Shaping a small helical binder for a sporulation amidase

The target is a sporulation-specific N-acetylmuramoyl-L-alanine amidase from Bacillales, or possibly one domain of it. Enzymes of this kind cut peptidoglycan in the bacterial cell wall. The site is a largely helical surface that includes the C-terminal helix.

Target sequence: MKKIMLDAGHGPATPGKRTPDGTLLEFAFNASVSAYAEKLLRAEGITVMKAHESGRDVPLAERVRKANSWGADAYISIHANAFGTGWNEANGIETYIYPRAQRQSELLAGHVQAALVSATGRKNRGVKRANFAVVRDTRMPAVLLECGFMTNRTEAGLLKNDRYRRQCASAIAFAVVNWYYGKGQ

The binder is a helical miniprotein of 66 residues, which at the outset has no reliably modelled position on the target.

Starting binder: MDLDKAIKEVKDLFKKYGSEKAFKATIKLLEALGKNGVPIDERFRIAFRIFKAFVEYRKKRKKKKQ

Co-folded model of the target and the binder:
């Protein structure tokens, strides 16, 4: 059984970052991409559980416990980025793993980053390392995706656009499926 | 672009060199399809079809060794 945990970063009451003009809240993007990715992954025969809920903020420790108790094969956290609070030129896509991430996290991140950049055409900021709870405390391969900058005027427009969200979701699903079969050790 | 030829080339790379080279070639194919105006869902449907066929090939090879 192939088991993927999808995690739309933040929640309905604490929506994360926002565009400088307030027209997009990060959780709206994260949840939308997660929903599209779930549908695509399920069509590929993958069992999906969501770490987040539409009706309440799920604490990070609870998200981690759900993934670890369920025994997910991988954990995918979906975010949008920001630099400061005003409009600026920071742009592109990056994927985070834990500083001492296991090999399979590195491979998964490489797949997702490459697929996201290919699907969207956005700048490739690469795979990076950071101490995020959901990639630190999960016991399976885990990645956190930053799918563009809410503080960049061009990318803010993309993050609101349904076609862009579907591009991100398609890239995530393709990368996960390839990671499974490439891993298929 | 000749799509059937491109798909065959990716499949041949996977058979000869393994999954990592096939993945990289598939990413390049997806970029080329995008530049030629192929919609995103069709691009990834093609990519999934390529990889499903290869998974079947690999399962067949594993069962033969057993």
């Amino acid at each position: 059984m192939k088991k993927i945990m999808l995690d739309a970063g933040h929640g309905p009451a604490t929506p994360g970052k926002r565009t400088p003009d307030g027209t997009l809240l990060e959780f709206a993007f994260n949840a939308s991409v997660s929903a599209y990715a779930e549908k695509l992954l399920r069509a590929e025969g993958i069992t999906v559980m969501k770490a987040h809920e539409s009706g309440r903020d799920v604490p990070l420790a609870e998200r981690v416990r759900k993934a670890n108790s369920w025994g997910a094969d991988a954990y995918i956290s979906i975010h949008a980025n920001a630099f400061g609070t005003g409009w600026n030129e920071a742009n592109g896509i990056e994927t985070y793993i834990y500083p001492r991430a296991q090999r399979q996290s590195e491979l998964l991140a490489g797949h997702v980053q490459a697929a996201l950049v290919s699907a969207t055409g956005r700048k490739n900021r690469g795979v990076k390392r950071a101490n995020f709870a959901v990639v630190r405390d999960t016991r399976m391969p885990a990645v956190l995706l930053e799918c563009g900058f809410m503080t960049n005027r061009t990318e803010a427009g993309l993050l609101k656009n349904d076609r862009y969200r579907r591009q991100c979701a398609s890239a995530i699903a393709f990368a996960v499926v390839n990671w499974y079969y490439g891993k298929g050790q | 672009m000749d799509l059937d030829k491109a798909i065959k080339e990716v499949k041949d790379l996977f058979k000869k060199y393994g999954s990592e080279k096939a993945f990289k070639a598939t990413i390049k194919l997806l970029e080329a399809l995008g530049k030629n105006g192929v919609p995103i869902d069709e691009r990834f449907r093609i990519a999934f079809r390529i990889f499903k066929a290869f998974v079947e090939y690999r399962k067949k090879r594993k069962k033969k060794k057993q």

All structures and outcomes here are computed, and none is confirmed by experiment. Each mutant is built on the best design so far, called the baseline, and compared with it.

1. Q: Should I expect V55I to boost binding? A: No, a decline is predicted. The change adds a methylene group to a hydrophobic side chain in the binder's third helix. Neither version settles convincingly on the target, so contacts cannot explain the decline. Val55 stays.

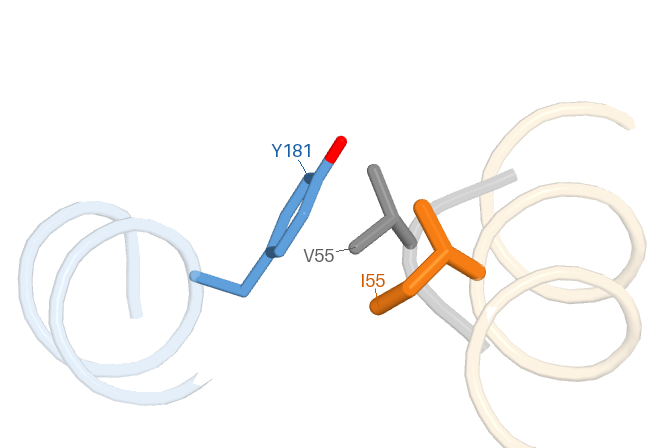
V55I near target Tyr181, with the old side chain gray, the new one orange and target residues blue. Here and below, any dashes link polar atoms that lie close in one sampled model; only those that persist from model to model count as bonds in the text.

2. Q: For predicted binding, is F23T/I27V/E31R an improvement or a regression? A: A regression. In the binder's second helix, the mutant shrinks two hydrophobic side chains and reverses a charge. Its placement is as uncertain as the baseline's, leaving the cause unknown, and it is dropped.

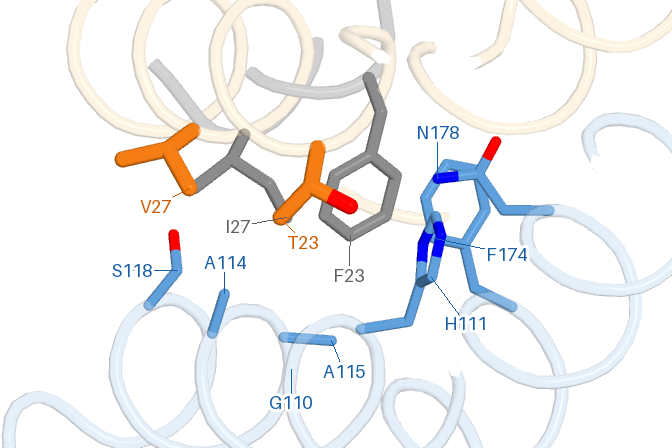
F23T and I27V with target His111, Ala114, Ala115 and Phe174.

3. Q: Is L30M/D41E an upgrade or a downgrade for binding? A: A predicted upgrade. The binder now takes up a defined position. Its Glu41, in the third helix, forms a salt bridge with target Arg166, while Met30, in the second, only grazes target Ser118. Glutamate reaches farther than aspartate, which may help, though neither change is tested alone. Both enter the baseline.

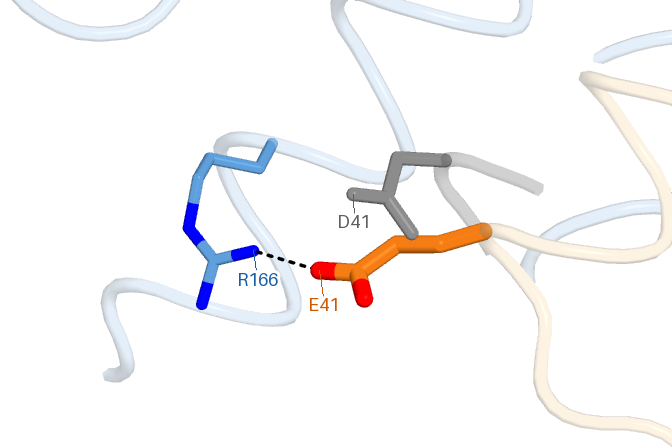
D41E beside target Arg166.

4. Q: Is E31V/A47I/K52M expected to bind more strongly than the baseline? A: No, much more weakly. In the baseline, binder Glu31 brushes target Ser118, Ala47 rests against target Phe174, and Lys52 forms a salt bridge with target Glu44. The mutant has no dependable placement. Methionine cannot keep the charge pair and isoleucine may crowd the ring, but the effects are not separable here. All three are discarded.

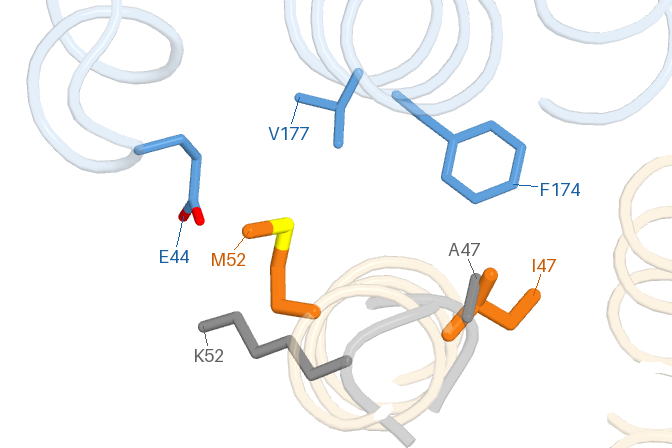
K52M and A47I with target Glu44, Phe174 and Val177.

5. Q: What is the call on F44L/V55I: keep, cut or indifferent? A: Cut; predicted binding worsens. Binder Phe44 lies across target Ala119, Ser170, Ala171 and Phe174, and binder Val55 meets target Tyr181. Both replacements remain hydrophobic, yet the model can no longer place the binder with confidence. The old contacts do not reveal why.

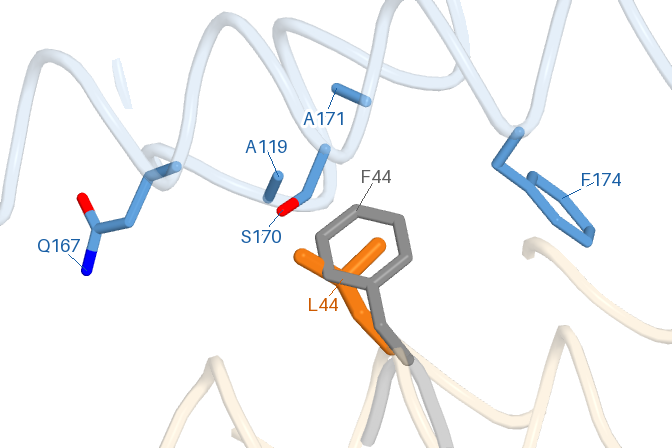
F44L among target Ala119, Ser170, Ala171 and Phe174.

6. Q: Would S19A/F51L/V55I make a stronger or a weaker candidate? A: Much stronger, the model suggests. Binder Ser19 only skims target Gly182 and Gln185, whereas Ala19 nestles against Gly182. Leu51 keeps the old phenylalanine's contacts with target Val177 and Asn178 but trades Tyr181 for Phe174. Ile55 stays against Tyr181, and binder Phe23 now reaches target Ala114. Since V55I features in two earlier declines, the gain may come from its partners or from the combination. All three carry forward.

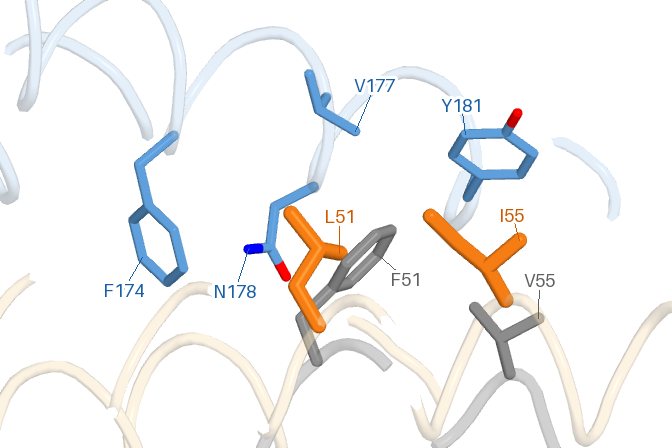
F51L and V55I with target Phe174, Val177, Asn178 and Tyr181.

7. Q: Should I expect E20N to boost binding? A: Yes, the prediction is a boost. Glu20, in the binder's second helix, makes only glancing contact with target Leu107 and His111. Asn20 hydrogen-bonds to His111 and sits against target Gly182. The backbone of binder Ala19 gains a hydrogen bond to target Asn178, although Ala19, Phe23 and Ile27 each give up some packing. A shorter, neutral amide appears to suit this edge better than a carboxylate. Asn20 joins the baseline.

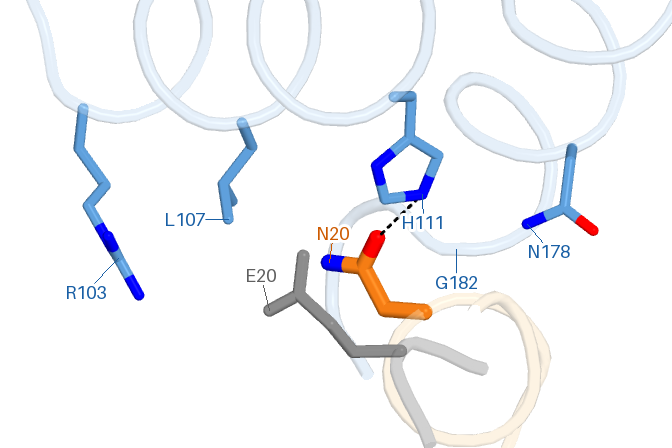
E20N with target Leu107, His111, Asn178 and Gly182.

8. Q: Is K52M an improvement or a regression in modelled binding? A: A large regression. Binder Lys52 forms a salt bridge with target Glu44, which Met52 hardly reaches. Methionine offers a similarly long, flexible chain without the charge, so this lone change points to the positive charge as the useful feature. Lys52 stays.

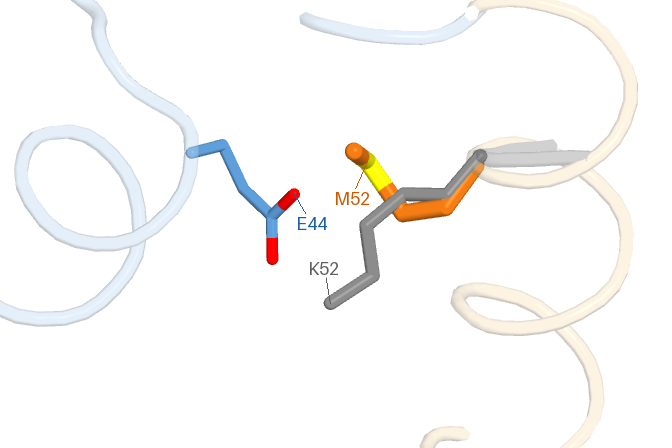
K52M opposite target Glu44.

9. Q: For binding, is I27Y/F48L an upgrade or a downgrade? A: A steep downgrade is predicted. Binder Ile27 touches target Ala115, and binder Phe48 spreads over target Glu44, Ala173, Phe174 and Val177. The mutant loses its defined position. Tyrosine may be too bulky at the first spot, or leucine too small at the second. Neither is kept.

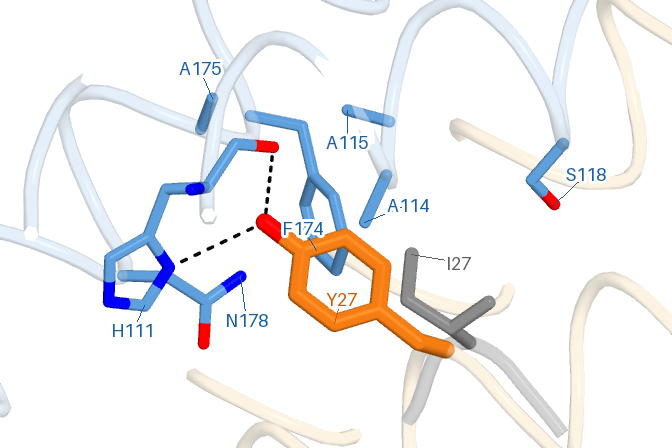
I27Y with target Ala114, Ala115, Ser118 and Phe174.

10. Q: Is E31D/I40A/R43K/F54Y predicted to be a stronger binder than the baseline? A: Yes, stronger. Binder Asp31 hydrogen-bonds to target Ser118, which Glu31 only brushes, and Lys43 bonds to that serine's backbone, where Arg43 has no lasting contact. Ala40 keeps isoleucine's contacts with target Ala119 and Gln167. Tyr54, which adds a hydroxyl, turns a faint contact with target Gln185 into a hydrogen bond. The backbones of binder Ala19 and Asn20 also bond to Gln185, and Ile27 gains target Ala114, while Asn20 loses its bond to His111. The new polar contacts plausibly explain the gain, with no single change isolated. All four enter the baseline.

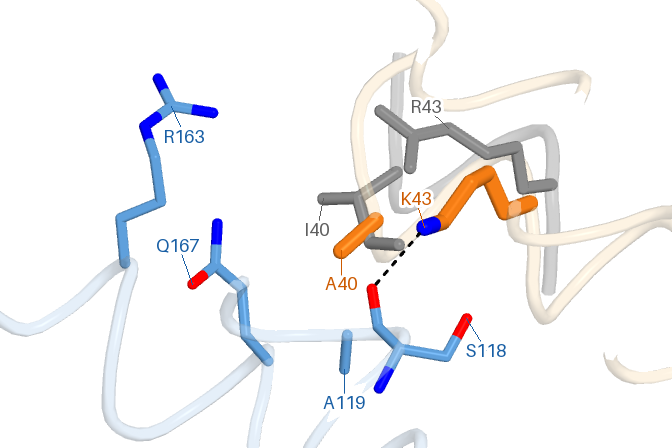
I40A and R43K with target Ser118, Ala119 and Gln167.

11. Q: Keep, cut or indifferent on F23L/K52Q? A: Cut; computed binding falls sharply. Binder Phe23 fits against target His111, Ala114, Phe174 and Asn178, and binder Lys52 lies along target Glu44. The mutant cannot be placed reliably. Glutamine removes the same charge as K52M, so the drop cannot be pinned on losing the ring.

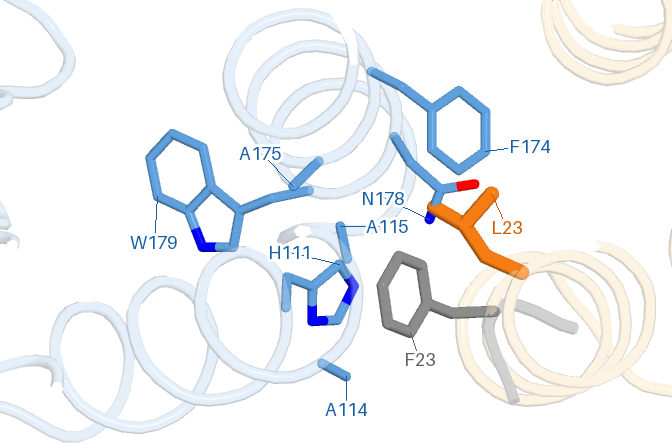
F23L, laid onto the earlier design's pose, with target His111, Ala114, Phe174 and Asn178.

12. Q: Would F23M/A40Q/K43F/F48P be a stronger or a weaker candidate? A: Far weaker, by prediction, with no settled arrangement on the target. The binder loses the broadly engaged rings of Phe23 and Phe48, along with the Lys43 group that bonds to target Ser118. Position 40 turns polar beside target Ala119, and proline probably disrupts the third helix. Any of these could contribute, and the baseline stands.

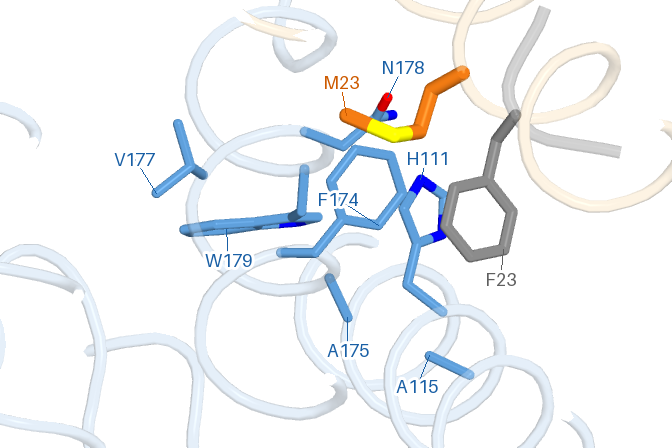
F23M, laid onto the earlier design's pose, with target His111, Phe174 and Asn178.

13. Q: Should I expect F48I to boost binding? A: No, expect a large decline. This change alone leaves the binder without a trustworthy placement. Isoleucine is hydrophobic too, but it is shorter and branches near the backbone, so it probably cannot span target Glu44, Ala173, Phe174 and Val177 as the flat ring does. That fits the leucine and proline mutants as well. Phe48 stays.

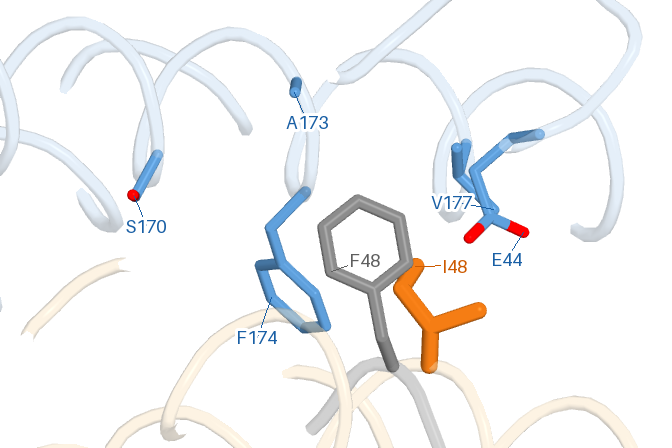
F48I with target Glu44, Ala173, Phe174 and Val177.

14. Q: In predicted binding, is K11Q/K52R/K65N an improvement or a regression? A: Neither; it performs on par. Binder positions 11 and 65, in the first and third helices, make no persistent target contact before or after. Arg52 forms a salt bridge with target Glu44, which Lys52 already lies against. The baseline is unchanged.

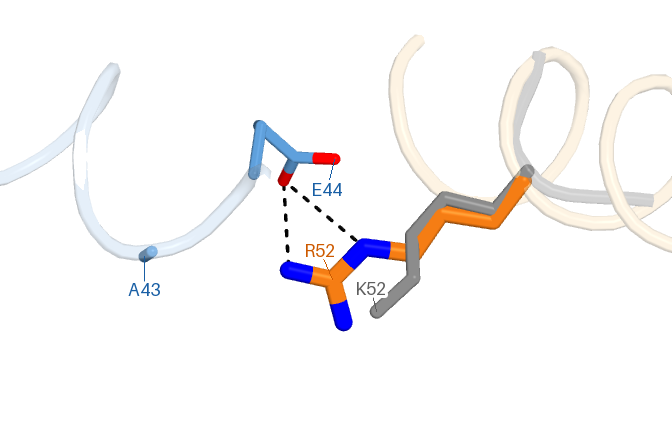
K52R with target Ala43 and Glu44.

15. Q: Is K52R alone an upgrade or a downgrade? A: Neither; the model sees a sideways move. Binder Arg52 again pairs with target Glu44, without any benefit over lysine. Set beside the methionine and glutamine mutants, this suggests that a positive charge matters more than which residue supplies it. Lys52 remains.

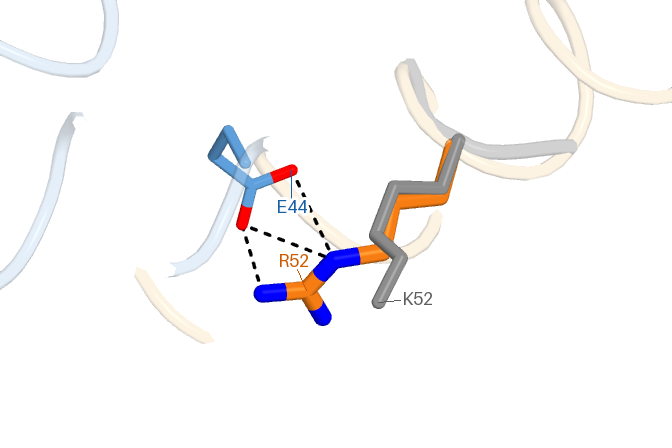
K52R beside target Glu44.

16. Q: Is F44L/R61Q expected to be a stronger binder than the baseline? A: No, about equivalent. Binder Leu44 keeps target Ala119, Ser170 and Ala171 but loses Ala115 and Phe174, and position 61 has no stable target contact either way. Binder Ile27 and Met30 move against target Ser118, and Met30 also meets Ala119, perhaps offsetting the loss of Glu41's salt bridge and Phe48's contact with target Val177. Leucine thus seems tolerable here, unlike in the earlier F44L/V55I setting, but it is not adopted.

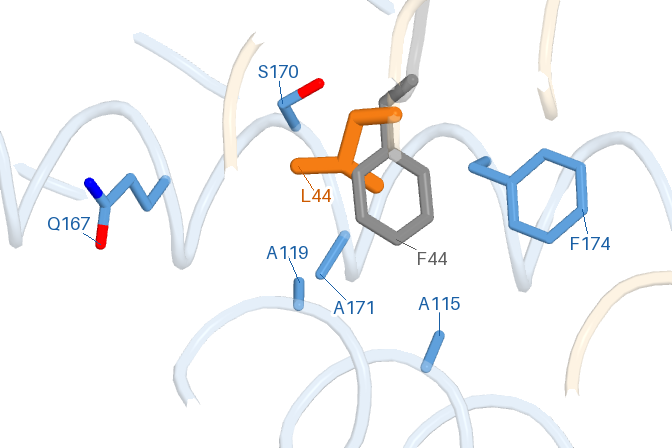
F44L with target Ala115, Ala119, Ser170, Ala171 and Phe174.

17. Q: What is the call on G18Y/F44Y: keep, cut or indifferent? A: Cut; predicted binding is much worse, and the binder's position becomes uncertain. Gly18, in a binder loop, just skims target Gln185, and a bulky replacement could strain that turn. Tyr44 would push a hydroxyl into the alanine-rich target patch that Phe44 covers. Either could be responsible.

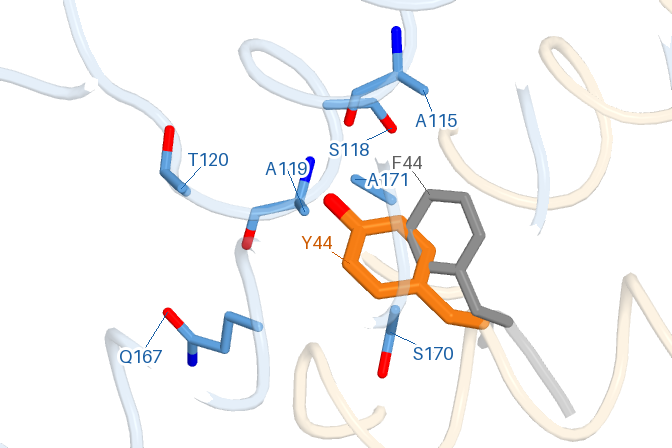
F44Y, laid onto the earlier design's pose, with target Ala115, Ala119, Ser170 and Ala171.

18. Q: Would I27V/E41W/F44W/L51V be a stronger or a weaker candidate? A: Much weaker, the model indicates, with no reliable placement. The valines shorten binder side chains that reach target Ala114 and Ala115 from position 27, and Phe174, Val177 and Asn178 from position 51. Trp41 cannot form the salt bridge to target Arg166, and Trp44 may overfill its patch. The causes are entangled, and none of the changes is kept.

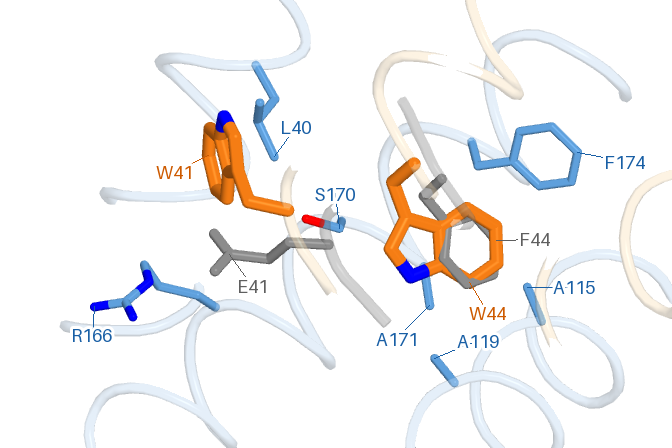
F44W and E41W with target Ala119, Arg166, Ser170 and Phe174.

The best design overall is mutant 10, which carries S19A/E20N/L30M/E31D/I40A/D41E/R43K/F51L/F54Y/V55I. It is predicted to bind far better than the start, with a confidently modelled interface.

Final binder: MDLDKAIKEVKDLFKKYGANKAFKATIKLMDALGKNGVPAEEKFRIAFRILKAYIEYRKKRKKKKQ

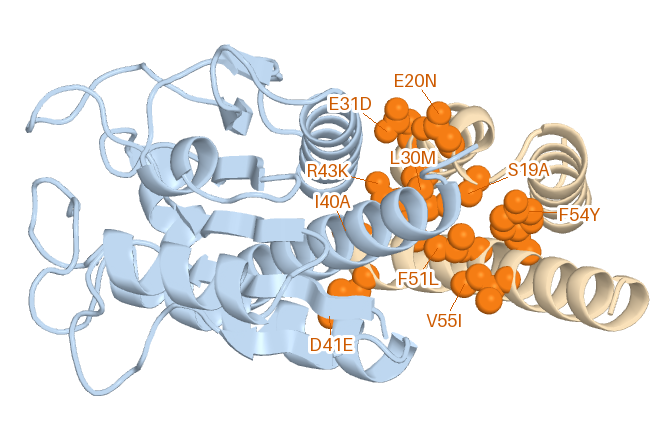
The final complex, with the target pale blue, the binder pale orange and side chains that differ from the start as orange spheres.

What does this target want from a binder? The predictions favor a hydrophobic center on the binder's second and third helices. Phe23, Thr26, Phe44, Ala47, Phe48 and Leu51 surround target Phe174, flanked by Ile27 against target Ala114 and Ala115 and by Ile55 against target Tyr181. The case for an aromatic ring is clearest at position 48, while position 44 can accept leucine in some settings.

Around that center, they favor matched charges and hydrogen bonds. Binder position 52 suits lysine or arginine opposite target Glu44, position 41 a glutamate opposite Arg166, and position 20 a small neutral amide near Gly182. Binder Asp31 and Lys43 engage target Ser118, Tyr54 and the backbone of residues 19 and 20 engage Gln185, and Arg58 bonds to the backbone of Tyr181.

The predictions argue most directly against neutralizing binder position 52 or replacing Phe48 with a smaller aliphatic residue. Shrinking Phe23, enlarging Phe44, and adding bulk at 18, 27 or 47 also look risky, though that evidence comes only from combined changes.